# Mutating a minibinder against an Asp23/Gls24 family protein

The binder covers an exposed strand edge and a neighbouring helix on its target, an Asp23/Gls24 family envelope stress response protein from Chloroflexota. This surface offers backbone hydrogen bonds and a hydrophobic patch bordered by charged side chains.

Target: MDGGGDLGEYQEIPAVGRITVDTDVLRTIARMTALAVPGVVRMTPPLGLQRILGMEDGVDVTVRDGRVWVELYVVVEAGRNLLALGRQIQAEVTRAISDIVGMPVEAVNVHIEDVVSPSQG

Starting binder: MEKAPIKSVTMTKKKKDGKYEVEVTVTPLGTKDQPPSTLIFRFREDSEEKYQKAIKLAEQIIKEVEEEQQ

The two are predicted to dock like this:
């Protein structure tokens, strides 16, 4: 008896190369990751005419050709190294999307819209 | 070891209708496998005192960026 009965697992090219991800999922990952970075206090909607109904989470995601661009709008704590914090947010969001979703991230632009002081006695 | 190269760092200041804004934009020089990801710091204030503090913070960010590039 040969092993010919098990040959049905050959050759189909999986459709996995066509990744389709809801942008709400990408926004959620970006938001949760940014908020987890120490020093980030909250997300904030962008000011001005870009404040669109329903943009209360301060994240804008664009997907084009399976590639991801993220805009983040955050409020952070005073007294931190703001440059390092901004870079940490960029790195963590890039990593999270790449690791969780497997999509290349072309840019994570971080807008630090306000800096708030901790209470001082 | 080496800091990411920076294409530009700029500050803009704006006063309008009793509102003050200071903005610092840090634009890295992109690489072939990492397009540039921009950092923007905005300080929006409603008093001269807070505005001057915002300028001082912006200058500290710029100084740190410039020191990384030396």
């Amino acid at each position: 008896m040969d092993g010919g009965g098990d040959l049905g697992e050959y050759q189909e090219i999986p459709a996995v190369g066509r990744i389709t991800v809801d942008t709400d999922v990408l926004r959620t990952i970006a938001r949760m990751t940014a908020l987890a970075v120490p020093g980030v206090v909250r997300m904030t909607p962008p000011l001005g005419l870009q404040r669109i109904l329903g943009m209360e989470d301060g994240v804008d995601v664009t997907v084009r050709d399976g590639r991801v661009w993220v805009e983040l709008y955050v409020v952070v704590e005073a007294g931190r190294n703001l440059l390092a914090l901004g870079r940490q947010i960029q790195a963590e969001v890039t990593r999270a999307i790449s690791d969780i979703v497997g999509m290349p991230v072309e840019a994570v632009n971080v807008h630090i819209e306000d800096v708030v002081s901790p209470s001082q006695g | 070891m080496e800091k990411a190269p920076i294409k530009s760092v700029t500050m803009t200041k704006k006063k309008k209708d009793g509102k003050y804004e200071v903005e610092v934009t840090v634009t890295p020089l992109g690489t072939k496998d990492q397009p540039p990801s921009t950092l923007i710091f905005r300080f929006r204030e409603d008093s001269e005192e807070k505005y001057q503090k915002a300028i001082k913070l912006a200058e500290q960010i710029i100084k740190e960026v410039e020191e990384e590039q030396q």

The binder has 70 residues, so all higher numbers belong to the target; lower ones are the binder's unless marked. Its third strand pairs with target Val110 and Ile112, while its helix meets Leu82, Leu83 and Arg87.

Nothing here is measured; all structures and outcomes are predicted. Each step mutates the working design, the best so far.

## Step 1: A4P+T27P+F41V

Is this variant's predicted binding stronger or weaker?

Result: Stronger, and all three mutations carry forward. On the pairing strand, Val41 keeps phenylalanine's contact with Ile112 but loses Leu82. Pro4 makes no lasting contact and Pro27 only grazes Arg87, while Leu29 gains Arg87 and Pro35 gains Val105 and Ala107. No single mutation can be credited.

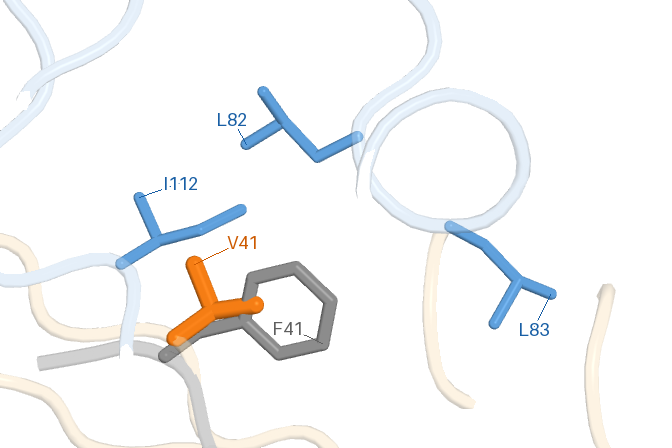
F41V with target Leu82, Leu83 and Ile112; the old side chain is gray, the new orange and target residues blue. Here and below, any dashes link polar atoms that lie close in one sampled model; the discussion ignores those that don't recur across predictions.

## Step 2: L39N+R42H+F43L

Do these mutations reduce the modelled hold on the target?

Result: Yes, greatly, so they are discarded. Polar Asn39 hydrogen-bonds to Gln90 but gives up leucine's packing against Leu83, Val110 and Ile112. His42 loses the Glu113 salt bridge, and Leu43 leaves Leu82 and Val115 for Asp114. Lost hydrophobic contact and charge pairing may both contribute.

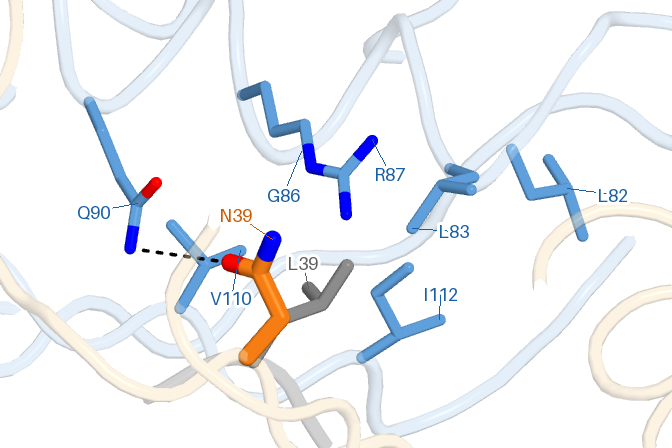
L39N with target Leu83, Gly86, Gln90, Val110 and Ile112.

## Step 3: T10K+S37Q+R44P

Briefly, what does this combination do to predicted binding?

Result: Impairs it, so the working design stands. Gln37 trades serine's hydrogen bond to the Val108 backbone for one to Thr94. Pro44, lacking charge and an amide hydrogen, loses arginine's salt bridge and hydrogen bond with Glu113. Position 10 stays off the interface.

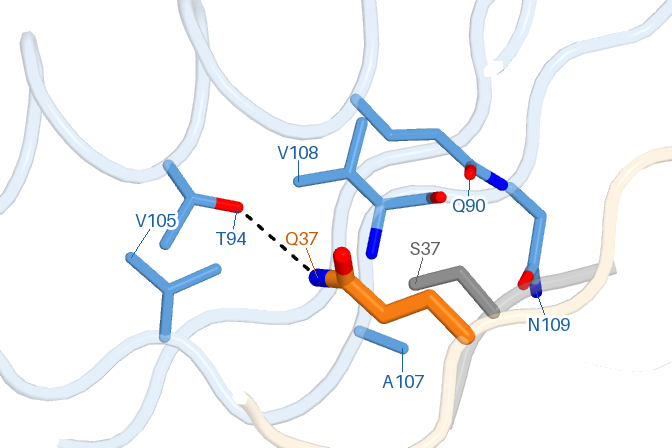
S37Q with target Gln90, Thr94 and Val108.

## Step 4: E64D+E68A

What verdict do these helix mutations earn?

Result: Favourable; computed binding goes up, and both are kept. The shorter Asp64 loses a hydrogen bond to Asn81, and Ala68 loses the Arg87 salt bridge. Arg44 gains contact with target Leu47, but the contacts do not readily explain the improvement.

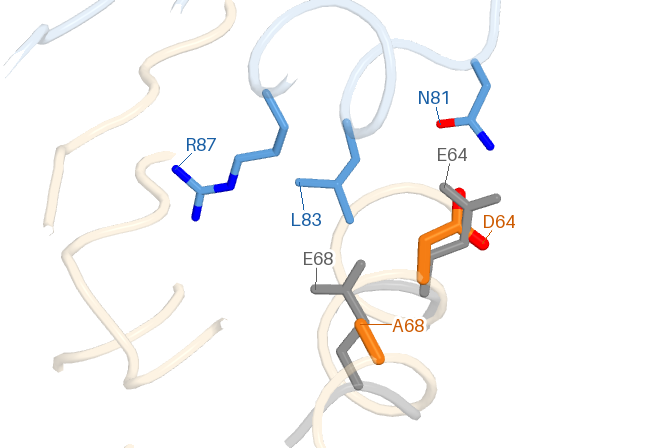
E64D+E68A with target Asn81, Leu83 and Arg87.

## Step 5: P28L+I40T+V41F

Does this variant improve predicted binding?

Result: Yes, and it becomes the working design. Phe41 reaches Leu82 and Leu83 as well as Ile112, plausibly filling the hydrophobic patch better. Thr40 preserves strand pairing, and Leu28 on the second strand newly meets Gln90. In the N-terminal loop, Ile6 settles against Leu83 and Arg87, and Pro4's backbone hydrogen-bonds to Arg87. The mutations' contributions cannot be separated.

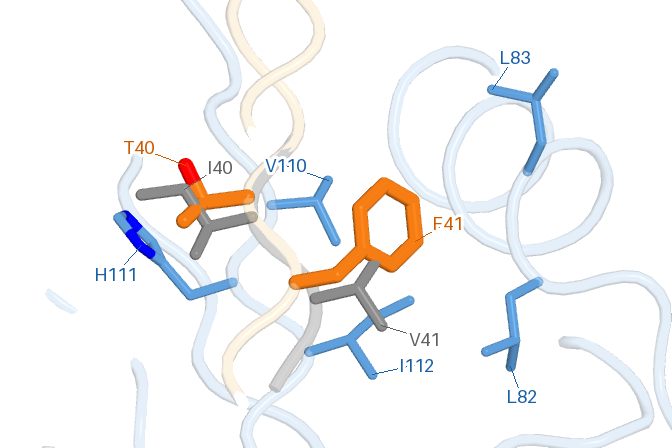
I40T+V41F with target Leu82, Leu83, His111 and Ile112.

## Step 6: I6A+L28G+D64N

Is this variant expected to bind more poorly than the working design?

Result: Yes, far more poorly; it is dropped. Ala6 loses Leu83 and Arg87, and Gly28 loses Gln90. Asn64 adds a hydrogen bond to Asn81, apparently too little to offset the missing nonpolar bulk.

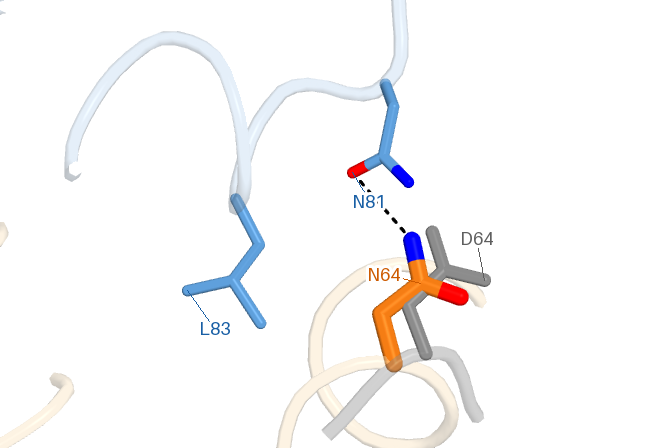
D64N with target Asn81 and Leu83.

## Step 7: V26A+S37N+R44M

Which word fits this variant's modelled binding, stronger or weaker?

Result: Much weaker, so it is set aside. Previously Val26 grazed Leu83, Ser37 bonded to Val108's backbone and Arg44 paired with Glu113. Neutral methionine cannot form that salt bridge, but the variant's placement is too uncertain to describe new contacts.

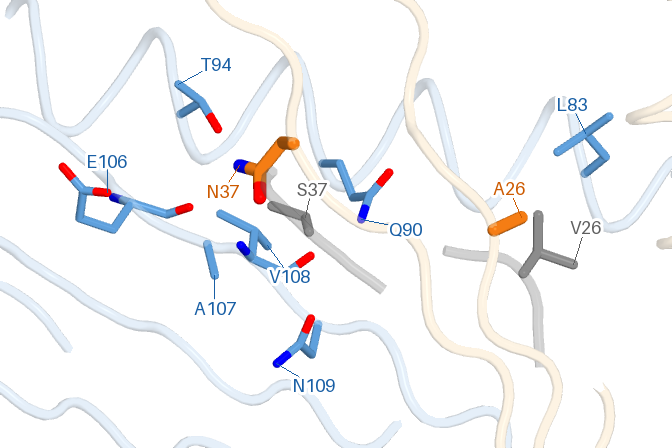
S37N+V26A with target Leu83, Gln90 and Val108.

## Step 8: I6Q+T38Q

Does this pair loosen the binder's predicted hold?

Result: Yes, sharply; neither is kept. Gln38 retains threonine's backbone bonds to Asn109 and Val110, whereas polar Gln6 loses Leu83 and Arg87, and Pro4 releases Arg87. This points to the loop without proving it responsible.

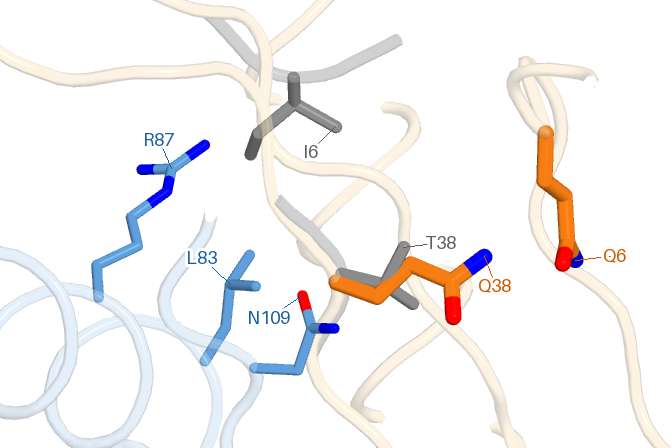
T38Q+I6Q with target Leu83, Arg87 and Asn109.

## Step 9: S37Q+D64Q

In brief, how does this pair affect computed binding?

Result: Impairs it severely, and is discarded. Gln64 adds hydrogen bonds to the Leu82 and Leu83 backbone, but Gln37 loses the Val108 bond, and Gln34 leaves Gln90 and Thr94. Glutamine may be too long for serine's place.

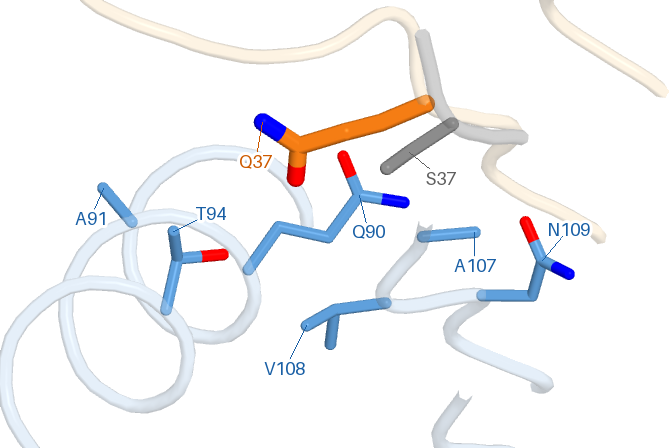
S37Q with target Gln90, Thr94 and Val108.

## Step 10: I6R+F43M+D64E

How would you judge these mutations for binding?

Result: Very unfavourable; predicted binding drops steeply, and none is retained. Arg6 loses Leu83 and Arg87, Met43 loses Leu82 and Val115, and Glu64 loses Leu83. Arg87 may repel the new arginine, and methionine lacks phenylalanine's broad packing face.

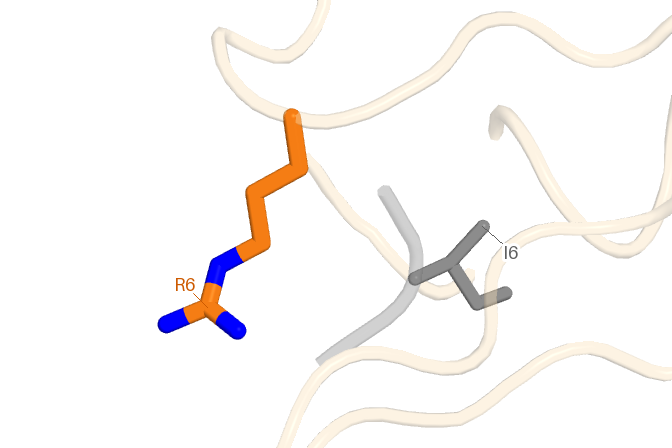
I6R, with the old binder laid onto the new pose and no target residue near enough to draw.

## Step 11: S37Q+R44K+D64E

Is this variant an improvement in modelled binding?

Result: No, a large regression, so the working design stays. Gln37 again lacks the Val108 bond. Lys44, though still positive, loses Glu113 and target Leu47, suggesting charge alone is insufficient. Glu64's new bonds to the Leu82 and Leu83 backbone do not rescue the variant.

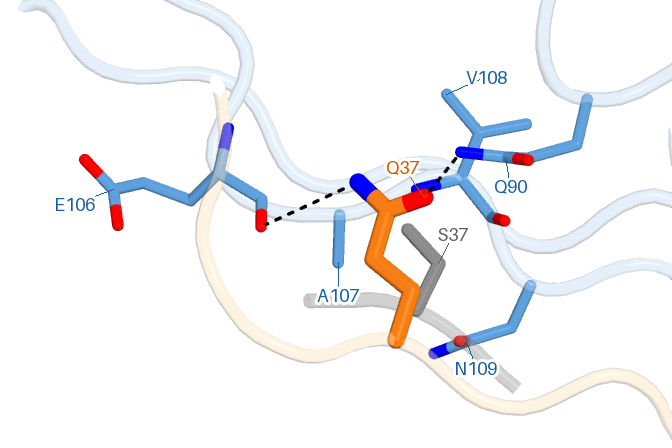
S37Q with target Gln90, Ala107 and Val108.

## Step 12: I61Y+V65Y

Is it true that this variant has poorer predicted binding than the working design?

Result: Yes, far poorer; it is rejected. The helix tyrosines keep their predecessors' contacts with Leu82 and Leu83 respectively, but Pro4 and Ile6 lose theirs with the target. The bulky rings may shift the neighbouring packing.

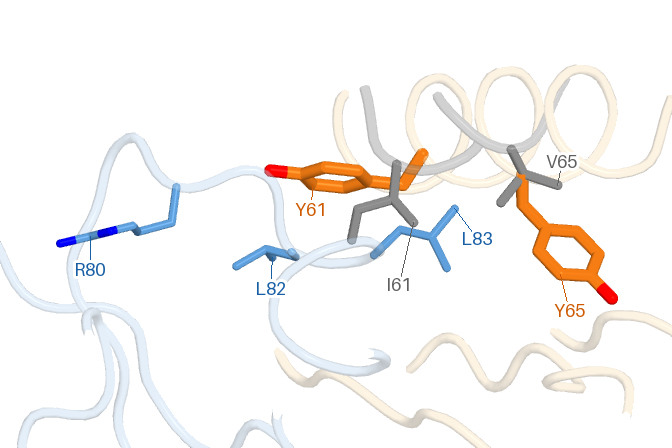
I61Y+V65Y with target Arg80, Leu82 and Leu83.

## Step 13: K3I+S37N

Should we expect stronger or weaker binding?

Result: Far weaker in the prediction, so both are dropped. Ile3 loses lysine's glancing contact with Arg87. Asn37 keeps the Val108 bond, yet Leu28 and Gln34 leave Gln90. If position 37 is responsible, size may matter as well as hydrogen bonding.

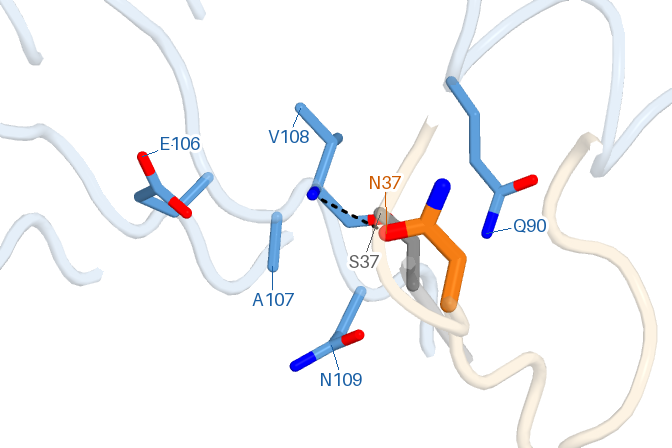
S37N with target Gln90, Ala107 and Val108.

## Step 14: M1Q+L28G

Is the computed hold on the target reduced?

Result: Yes, greatly, and neither carries forward. Gln1 loses methionine's packing against Arg95, and Gly28 leaves Gln90, only brushing Arg87. Pro4 and Ile6 also disengage, perhaps because flexible glycine supports the nearby structure less well.

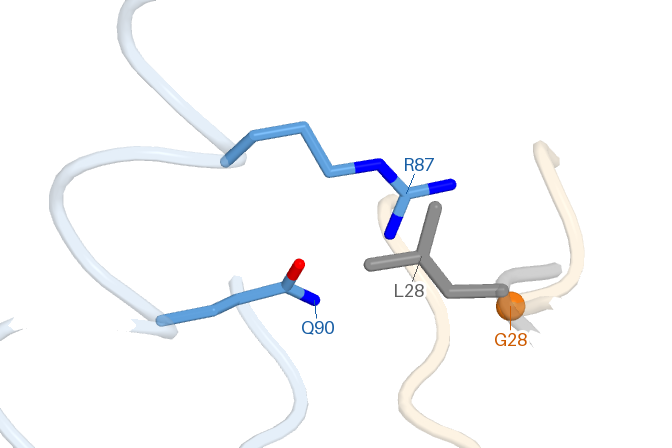
L28G with target Arg87 and Gln90.

## Step 15: P4A+L28Y+T40I

In short, what happens to predicted binding?

Result: It is impaired, and the working design is unchanged. Ala4 loses the backbone bond to Arg87, Tyr28 lies against Arg87 instead of Gln90, and Ile6 detaches. Ile40 keeps threonine's strand pairing and His111 contact, so the other two mutations seem likelier causes.

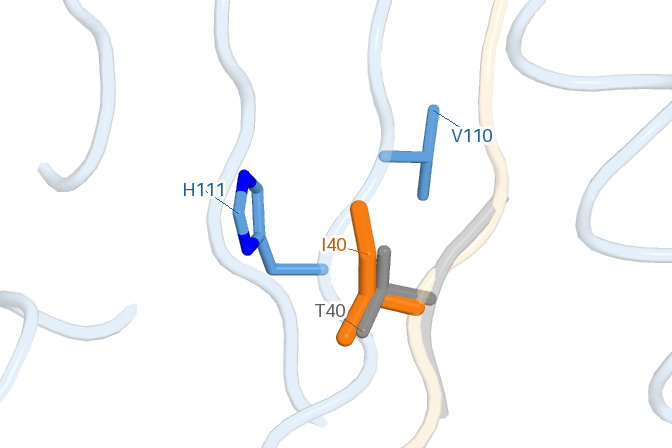
T40I with target Val110 and His111.

## Step 16: E45A+A68E

What is your verdict on this pair?

Result: Favourable; modelled binding rises, and both are kept. Where alanine only grazed Arg87, Glu68 restores the salt bridge and rests against Leu83. Position 45 has no lasting contact before or after, but Glu45 lay near Asp114 in the starting design, so removing its charge may ease repulsion. Arg42 and Arg44 add contacts with Glu113, while Leu28 leaves Gln90. Neither mutation is tested alone.

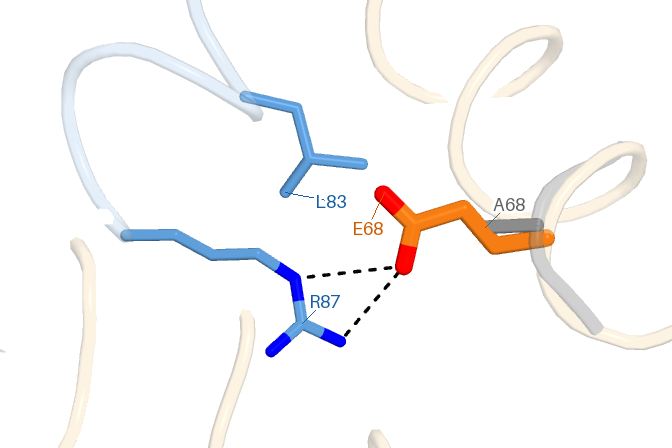
A68E with target Leu83 and Arg87.

## The resulting design

Step 16 gives the best design, predicted to bind far better than the start, with a confidently modelled interface. It carries A4P+T27P+P28L+I40T+E45A+E64D; Phe41 and Glu68 are back as they began.

Final binder: MEKPPIKSVTMTKKKKDGKYEVEVTVPLLGTKDQPPSTLTFRFRADSEEKYQKAIKLAEQIIKDVEEEQQ

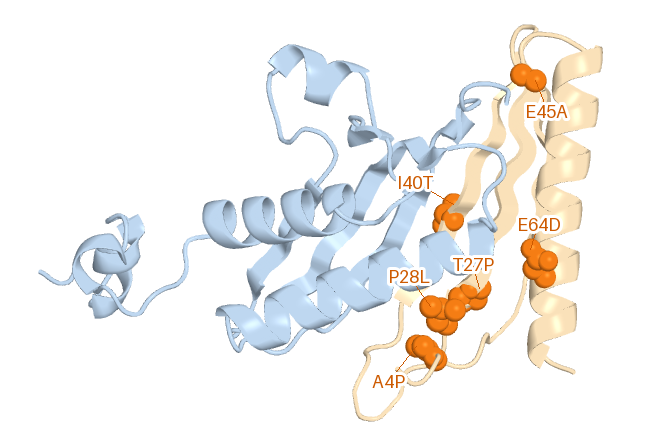
The final complex, target pale blue and binder pale orange, with side chains that differ from the start as orange spheres.

## What this target wants

The predictions favour a strand whose backbone at binder positions 38, 40 and 42 pairs with target Val110 and Ile112. Hydrophobic Leu39, Phe41 and Phe43 cover the adjoining surface, although valine at 41 also appears in an improved design. Aliphatic Ile6, Ile61 and Val65 complete the packing around target Leu82 and Leu83.

At the rim, they favour arginines at 42 and 44 for target Glu113, Pro4 and Glu68 for Arg87, a small serine at 37 for the Val108 backbone, leucine at 28 and a short aspartate at 64.

They disfavour larger amides at 37, small or polar residues at 6, glycine at 28, asparagine at 39, replacing either arginine, and paired tyrosines at 61 and 65. Because every step combines mutations, these preferences remain inferences.